Fitting a nanobody to a bacterial plasmid stabilization protein

This site on a bacterial plasmid stabilization protein poses a mixed chemical problem. Its largely helical surface sets oily side chains beside charged and polar ones, so a binder must cover the former without stranding the latter away from water or a bonding partner.

Target sequence: MTDMTNKVRFAKEATIEFRESVNFYELKAKGLGLKLTNEIDSTIERIKLNFDLYPRVVENIRKIQVNKFPYSLFYEIENDTLIILRIFHNKRKPIDW

Starting nanobody: EVQLVESGGGLVQPGGSLRLSCAASRFGFYLYPMYWVRQAPGKGLEWVSEIDNFDDTTKYPDSVKGRFTISRDNAKNTLYLQMNSLRPEDTAVYYCAAGGISGSSSGSSVLYYRGQGTLVTVSS

A model of the two together, with the target as the first chain:
């Protein structure tokens, strides 16, 4: 296992999707946006523990399911930086990579 | 679990400057919009500044705009407040806070975590 990186970046699309999903759940019930944020944080921590554990969707891009919520993170590793590319609702039209 | 620890408060003369720091730990600091809020003696909490979690866009109420500057360093998990041209009415306990964005267009943000505070006294 390589040294765990503390460098995490979000692609612009992922930042928009993060804000939209957290706001959506917070409007449904107070505190639900926080729960989603915590599950996304936990999901990122799981990636950091084992970058290669989760399946590729194309070349260097991998997908991991967020627990308890219908979202997946799509990510890659570049120069020891974890890049979150998308935070994508499981039932939306598939990403065209 | 989540820790937010403020520092840098103290006694300063009117017109002076002070820089507050907030050390964050045990959560994904970079995922949260961050805030400074303050509580003057005998008053409720007052929002002082906000910095976005991704693009670092900042917001201030008119009472401090132009005098206070919020900034963050995600590599160090640290939030800052630079306070210039301090006035006696800035005397308060200053709290670092992390929050969400639910209902923000309706006039409220939810603060999920808040520190213990640091006292700033502006007096001759």
């Amino acid at each position: 296992m390589t040294d765990m990186t503390n460098k995490v970046r979000f692609a612009k699309e992922a930042t928009i999707e993060f804000r939209e999903s957290v706001n959506f759940y917070e409007l449904k019930a107070k505190g639900l946006g926080l729960k989603l944020t915590n599950e996304i944080d936990s999901t990122i921590e799981r990636i950091k523990l084992n970058f290669d554990l989760y399946p590729r969707v194309v070349e260097n891009i991998r997908k991991i399911q967020v627990n308890k919520f219908p979202y997946s993170l799509f990510y890659e590793i570049e120069n020891d930086t974890l890049i979150i590319l998308r935070i994508f609702h499981n039932k939306r039209k598939p990403i065209d990579w | 679990e989540v820790q937010l620890v403020e520092s840098g408060g103290g006694l300063v003369q009117p017109g002076g400057s002070l820089r507050l720091s907030c050390a964050a730990s045990r959560f994904g600091f970079y995922l949260y919009p961050m805030y400074w809020v303050r509580q003057a003696p005998g008053k409720g909490l007052e929002w002082v500044s906000e910095i976005d979690n991704f693009d670092d866009t900042t917001k201030y109420p008119d009472s401090v705009k132009g005098r206070f500057t919020i900034s963050r360093d995600n590599a160090k998990n640290t939030l800052y407040l630079q306070m210039n041209s301090l006035r006696p009415e800035d005397t308060a306990v200053y709290y670092c806070a992390a929050g969400g964005i639910s209902g923000s267009s309706s006039g409220s943000s939810v603060l999920y975590y808040r520190g213990q505070g640091t006292l700033v006294t502006v007096s001759s």

All structures and outcomes here are computed, and none has been confirmed by experiment. Numbering is sequential along each chain, not by an antibody scheme. Every mutation is made in the parent, the best binder so far, whose binding loops are CDR1, CDR2 and CDR3.

Q: Trial 1 combines p.Gly28Arg in CDR1 with p.Gly103Asn and p.Tyr112Phe in CDR3. The Gly28 backbone hydrogen-bonds to target Asp41, Gly103 has no regular partner, and Tyr112 hydrogen-bonds to target Glu26 while touching it and Leu34. Does binding go down?

A: Yes, predicted binding falls sharply, and the variant cannot be placed reliably. Losing the tyrosine hydroxyl or crowding position 28 may contribute, but the trial cannot separate them.

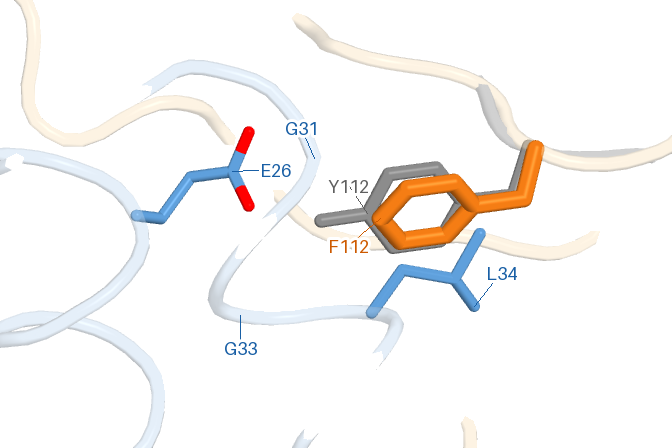
Mutation p.Tyr112Phe, overlaid on the parent's pose, with the old side chain gray, the new one orange, and target Glu26, Gly31, Gly33 and Leu34 blue. Here and below, any dashes link polar atoms that lie close in one sampled model; a bond that most other predictions lack is treated as absent in the text.

Q: Trial 2 pairs p.Leu31Val in CDR1 with p.Asp52Arg in CDR2. Leu31 nestles against target Phe10, Phe18, Thr37 and Asp41, while Asp52 forms a salt bridge with target Arg19. What is the verdict?

A: Highly detrimental in the prediction, with no dependable pose. Valine shortens a hydrophobic contact and arginine puts like charges together, so either could be responsible.

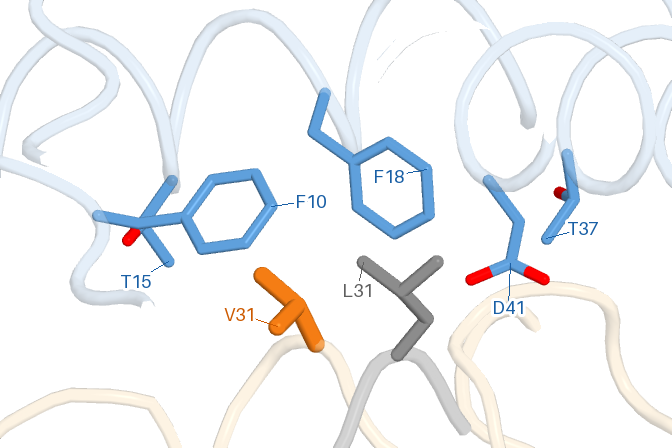
Mutation p.Leu31Val with target Phe10, Thr15, Phe18, Thr37 and Asp41.

Q: Trial 3 makes p.Tyr30Thr in CDR1 and p.Asp55Tyr in CDR2. Tyr30 lies against target strand residues Val8 and Phe10, while Asp55 makes no lasting contact. Does association weaken or strengthen?

A: Modelled association weakens greatly, leaving the pose uncertain. Threonine may lack the ring's reach, although its effect is not isolated.

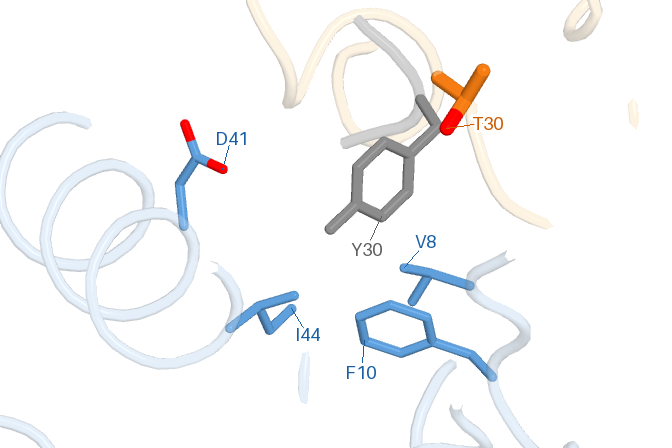
Mutation p.Tyr30Thr on the parent's pose, with target Val8, Phe10, Asp41 and Ile44.

Q: Trial 4 makes p.Phe54Gly alone. This CDR2 ring rests on target Phe10, Thr15, Phe18 and Arg19. Is the variant a better binder than the parent?

A: No, it is predicted to be far poorer and has no convincing placement. Glycine probably leaves the aromatic patch uncovered and loosens the loop.

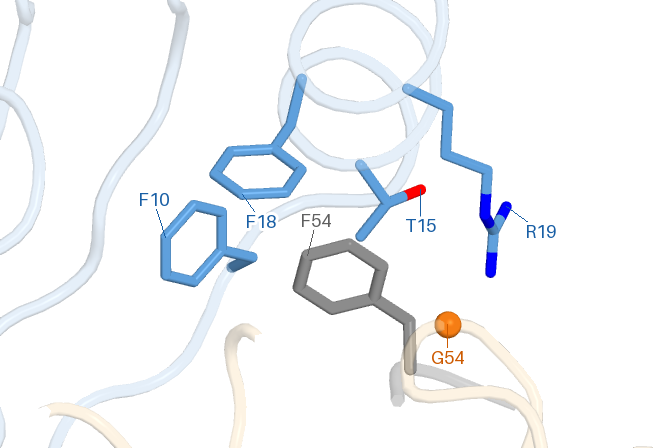
Mutation p.Phe54Gly on the parent's pose, with target Phe10, Thr15, Phe18 and Arg19.

Q: Trial 5 joins p.Gly28Ala to p.Gly100Pro and p.Ile101Leu in CDR3. Gly28 bonds through its backbone to target Asp41, Gly100 has no regular partner, and Ile101 touches target Asn23. Which describes the variant, stronger or weaker?

A: A stronger predicted binder, which becomes the parent. Ala28 rests against target Asp41 and Leu101 against target Val22, while Pro100 makes no lasting contact. Binder Tyr30 gains a hydrogen bond to target Asp41 and leaves Val8. Replacing two glycines may steady the loops, but no single mutation can take the credit.

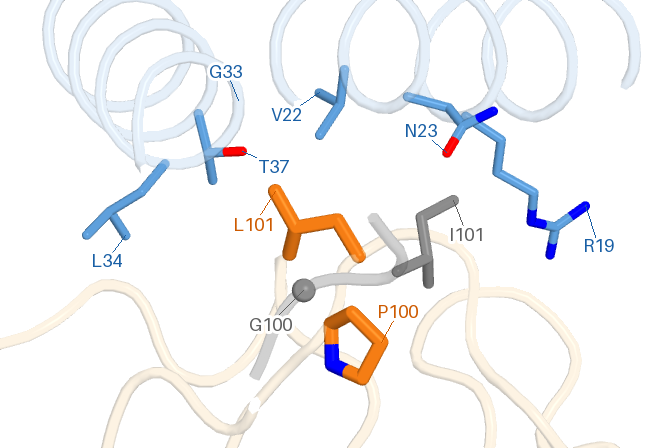
Mutations p.Ile101Leu and p.Gly100Pro with target Arg19, Val22, Asn23, Gly33, Leu34 and Thr37.

Q: Trial 6 pairs p.Leu31Thr with p.Asp52Leu. Leu31 contacts target Phe10, Phe18, Thr37 and Asp41, and Asp52 pairs with target Arg19. Does the variant retain less affinity?

A: Yes, far less is predicted, and no reliable pose emerges. Poorer hydrophobic packing and removal of the salt bridge's negative charge are both plausible causes.

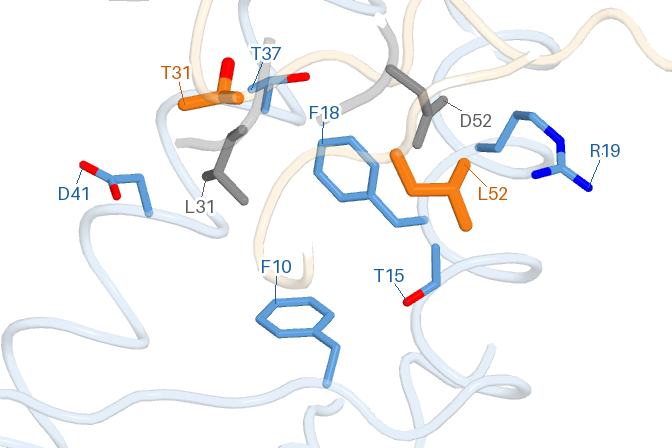
Mutations p.Leu31Thr and p.Asp52Leu with target Phe10, Phe18, Arg19, Thr37 and Asp41.

Q: Trial 7 makes p.Tyr112Trp. The tyrosine lies against target Glu26 and Leu34 and hydrogen-bonds to that glutamate. Does binding go down?

A: Yes, computed binding drops. The binder shifts, Trp112 finds no steady partner, and binder Tyr32 in CDR1 loses its hydrogen bond to target Asn38. The larger ring apparently cannot reproduce tyrosine's bonding geometry.

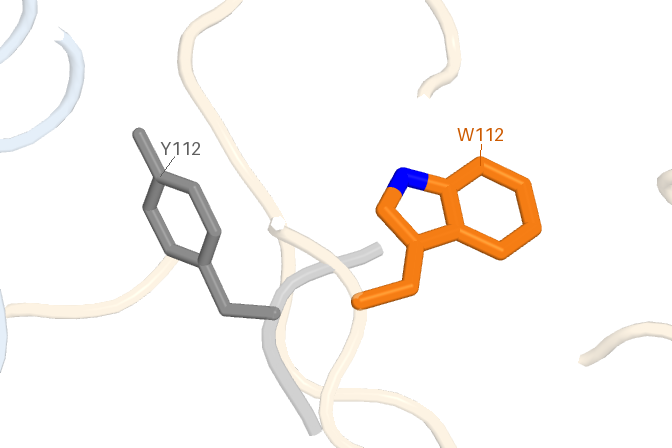
Mutation p.Tyr112Trp, with the parent overlaid on the variant's pose.

Q: Trial 8 makes p.Phe54Tyr. In this parent, Phe54 touches target Phe10, Thr15 and Phe18. What is the verdict?

A: Strongly detrimental to predicted binding, with no trustworthy placement. The only addition is a hydroxyl, which may be cramped or costly to bury against this largely nonpolar patch.

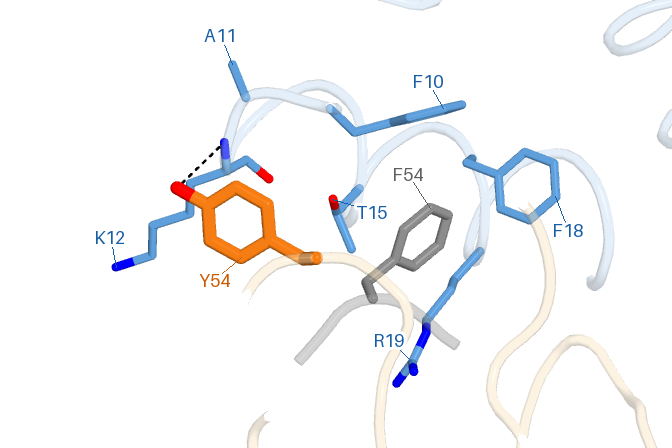
Mutation p.Phe54Tyr with target Phe10, Ala11, Lys12, Thr15, Phe18 and Arg19.

Q: Trial 9 combines p.Tyr30Ser with p.Val110His. Tyr30 hydrogen-bonds to target Asp41, while Val110 in CDR3 has no consistent contact. Does association weaken or strengthen?

A: It is expected to weaken greatly, and the pose is unresolved. Serine keeps a hydroxyl but is probably too short to deliver it to the same partner. The histidine may also contribute.

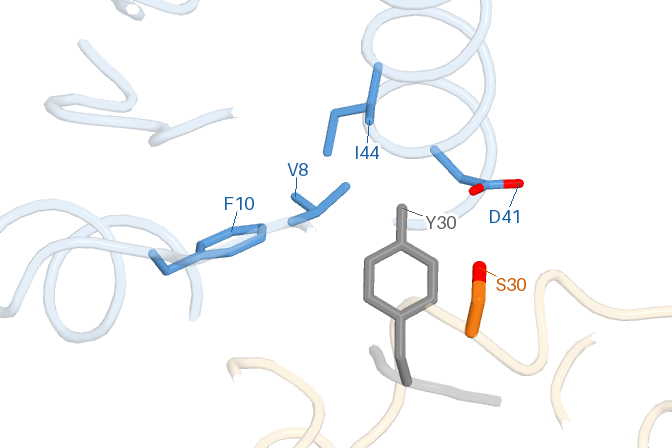
Mutation p.Tyr30Ser with target Val8, Phe10, Asp41 and Ile44.

Q: Trial 10 pairs p.Ala28Arg with p.Ser102Gln. Ala28 sits against target Asp41, and Ser102 in CDR3 has no regular partner. Is this a better binder?

A: No, it is modelled as much poorer, without a dependable pose. Both variants carrying Arg28 fare badly, suggesting that bulk outweighs attraction to the nearby acid, though neither tests arginine alone.

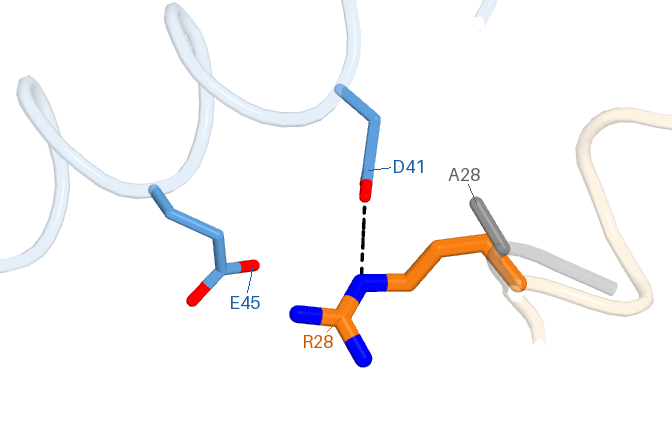
Mutation p.Ala28Arg with target Asp41 and Glu45.

Q: Trial 11 makes p.Tyr112Phe alone. Tyr112 hydrogen-bonds to target Glu26 and leans on it and Leu34. Is the variant better described as stronger or weaker?

A: Weaker, by prediction. Phe112 still touches target Glu26, but the pose shifts, bringing binder Val2 against target Leu34 and breaking the bond from binder Tyr32 to target Asn38. The missing hydroxyl probably helps hold the whole binder in position.

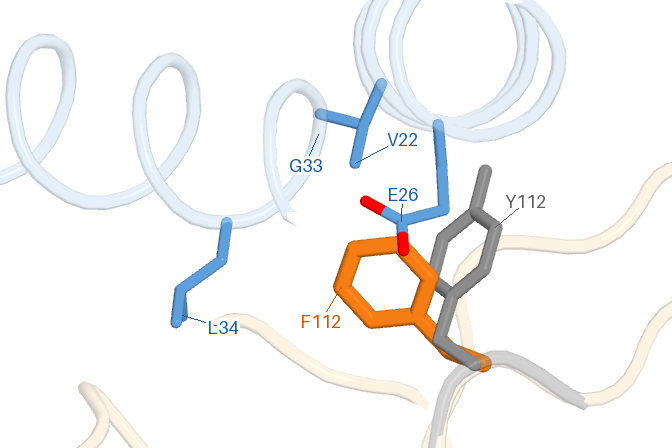
Mutation p.Tyr112Phe, with the parent on the variant's pose, beside target Val22, Glu26, Gly33 and Leu34.

Q: Trial 12 combines p.Phe54Ser and p.Tyr112Gly. Phe54 covers target Phe10, Thr15 and Phe18, while Tyr112 engages target Glu26 and Leu34. Does the variant retain less affinity?

A: Yes, predicted affinity is lower. In a shifted pose, Ser54 touches only target Phe10 and Gly112 has no steady partner. Binder Tyr32 loses target Leu34 and Asn38, and binder Asp52 loses its salt bridge. Binder Val2, Tyr30 and Leu31 gain packing against target Leu34, Asp41 and Ile40, respectively. That rearrangement may explain why removing both rings costs less than the single mutations at position 54.

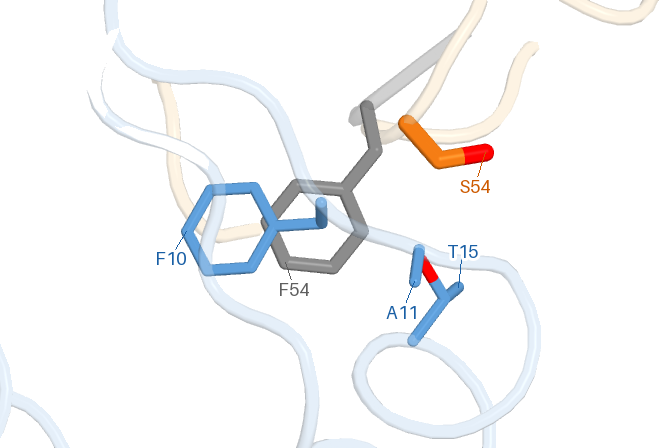
Mutation p.Phe54Ser, with the parent on the variant's pose, beside target Phe10, Ala11 and Thr15.

Q: Trial 13 makes p.Leu31Thr alone, at the residue lodged among target Phe10, Phe18, Thr37 and Asp41. Does binding go down?

A: Yes, modelled binding falls steeply and no clear pose remains, even with binder Asp52 unchanged. Shorter and more polar, threonine probably cannot fill this hydrophobic space as leucine does.

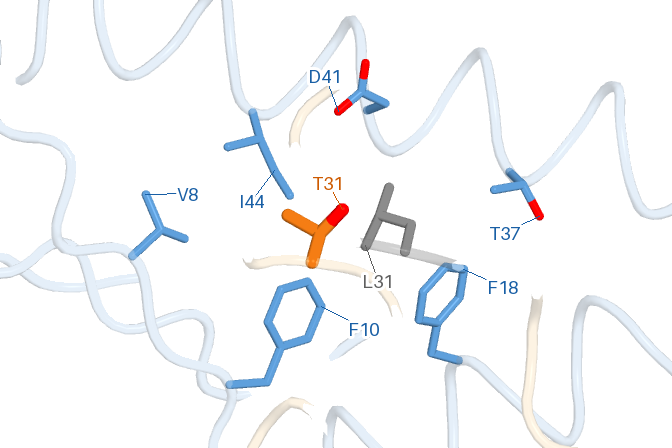
Mutation p.Leu31Thr with target Val8, Phe10, Phe18, Thr37, Asp41 and Ile44.

Q: Trial 14 makes p.Gly99Ser, at a CDR3 position with no lasting target contact. What is the verdict?

A: Beneficial in the prediction, and this variant becomes the parent. Ser99 also lacks a steady partner, but binder Pro100 now meets target Gly33 and Leu34, and binder Tyr112 reaches target Lys30. The effect seems indirect, perhaps through a better-shaped loop.

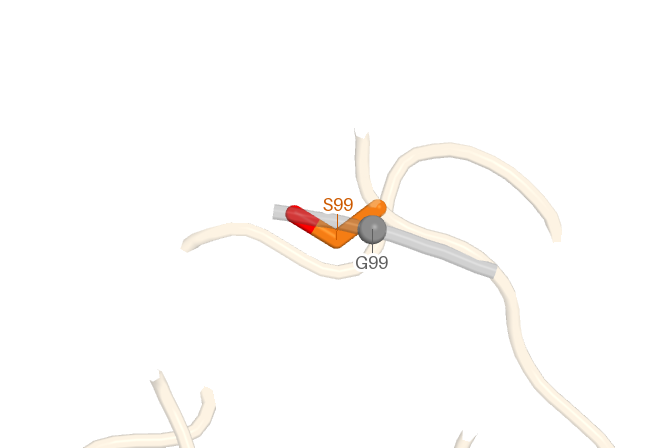
Mutation p.Gly99Ser in close-up.

Q: Trial 15 combines p.Ala28Tyr, p.Tyr30Lys and p.Leu31Asn. All three parent residues contact target Asp41, Tyr30 by a hydrogen bond, and Leu31 also meets target Phe10, Phe18 and Thr37. Does association weaken or strengthen?

A: Computed association weakens severely, with no reliable placement. A polar residue at position 31 is a likely cause, given trial 13, but the other mutations may add to it.

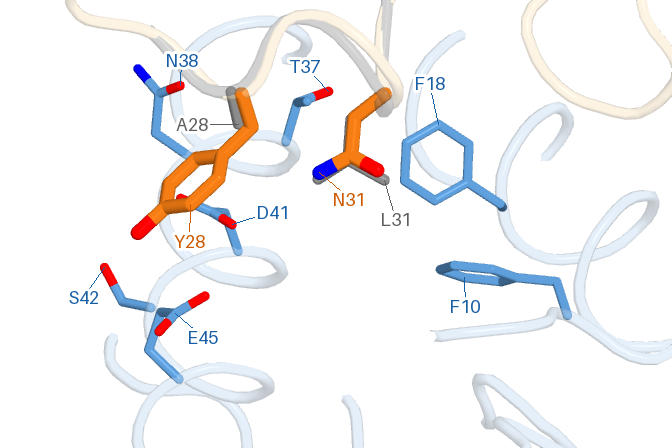
Mutations p.Leu31Asn and p.Ala28Tyr on the parent's pose, with target Phe10, Phe18, Thr37, Asn38 and Asp41.

Q: Trial 16 pairs p.Asn53Gln with p.Leu101Ile. Asn53 in CDR2 just grazes target Phe18, and Leu101 now lies against target Val22, Asn23 and Glu26. Is this a better binder?

A: Yes, it is predicted to be better, and both mutations are carried forward. The new residues keep the same partners, so their own contacts do not explain the gain. Elsewhere, binder Tyr30 reaches target Ile44 and binder Val110 meets target Lys30, suggesting a subtle adjustment of the loops.

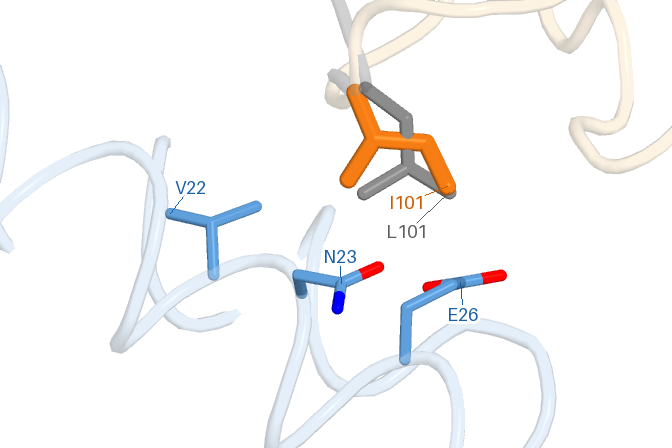
Mutation p.Leu101Ile with target Val22, Asn23 and Glu26.

Q: Trial 17 combines p.Leu31Asp, p.Tyr32His and p.Phe54Tyr. Leu31 and Phe54 share target Phe10 and Phe18, while Tyr32 rests on target Leu34 and Thr37 and hydrogen-bonds to Asn38. Is the variant stronger or weaker?

A: Far weaker in the prediction, and its pose is uncertain. Aspartate brings charge to an oily patch near target Asp41, histidine may miss tyrosine's bond, and Tyr54 already fares badly alone. Their shares are unknown.

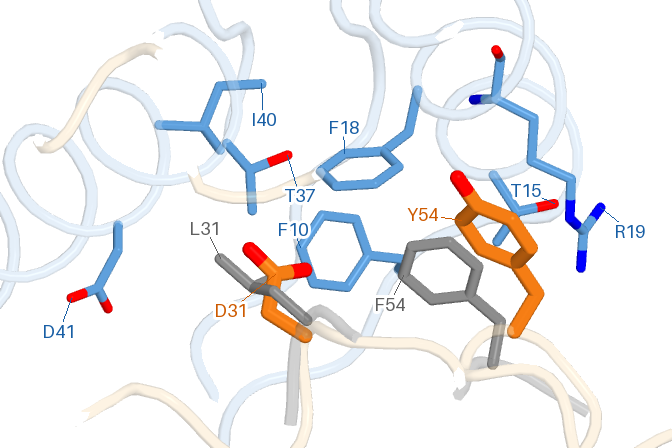
Mutations p.Leu31Asp and p.Phe54Tyr on the parent's pose, with target Phe10, Thr15, Phe18, Thr37 and Asp41.

The best design comes from trial 16 and is predicted to bind far better than the start, with a confidently modelled interface. It carries p.Gly28Ala, p.Asn53Gln, p.Gly99Ser and p.Gly100Pro, with position 101 back to isoleucine.

Final nanobody: EVQLVESGGGLVQPGGSLRLSCAASRFAFYLYPMYWVRQAPGKGLEWVSEIDQFDDTTKYPDSVKGRFTISRDNAKNTLYLQMNSLRPEDTAVYYCAASPISGSSSGSSVLYYRGQGTLVTVSS

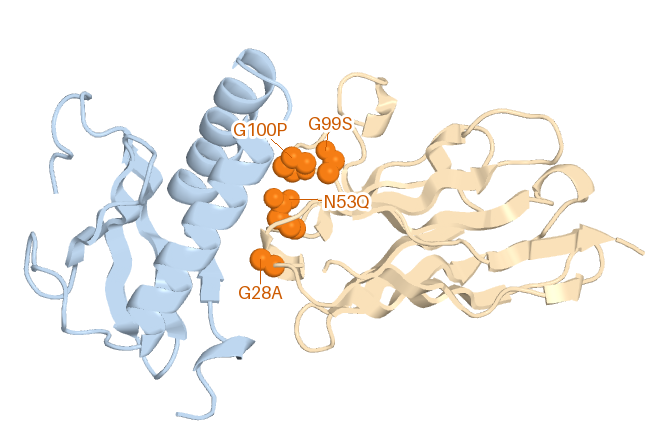
The final complex, with the target pale blue, the binder pale orange and side chains that differ from the start as orange spheres.

The predictions favor a binder that covers target Phe10 and Phe18 with nonpolar Leu31 and Phe54. Around them, they favor tyrosines that both pack and hydrogen-bond, with Tyr30, Tyr32 and Tyr112 bonding to target Asp41, Asn38 and Glu26, respectively. Tyr112 also bonds to the backbone of target Gly31. The best design keeps acidic Asp52 opposite target Arg19, small Ala28 beside target Asp41 and aliphatic Ile101 against target Val22, with Ser99 and Pro100 replacing flexible glycines.

The predictions most clearly disfavor a short polar residue at binder position 31, removing or hydroxylating the ring at 54, and exchanging Tyr112 for phenylalanine or tryptophan. Bulk at 28, short side chains at 30 and loss of the acid at 52 also look best avoided, although that evidence comes only from combined mutations.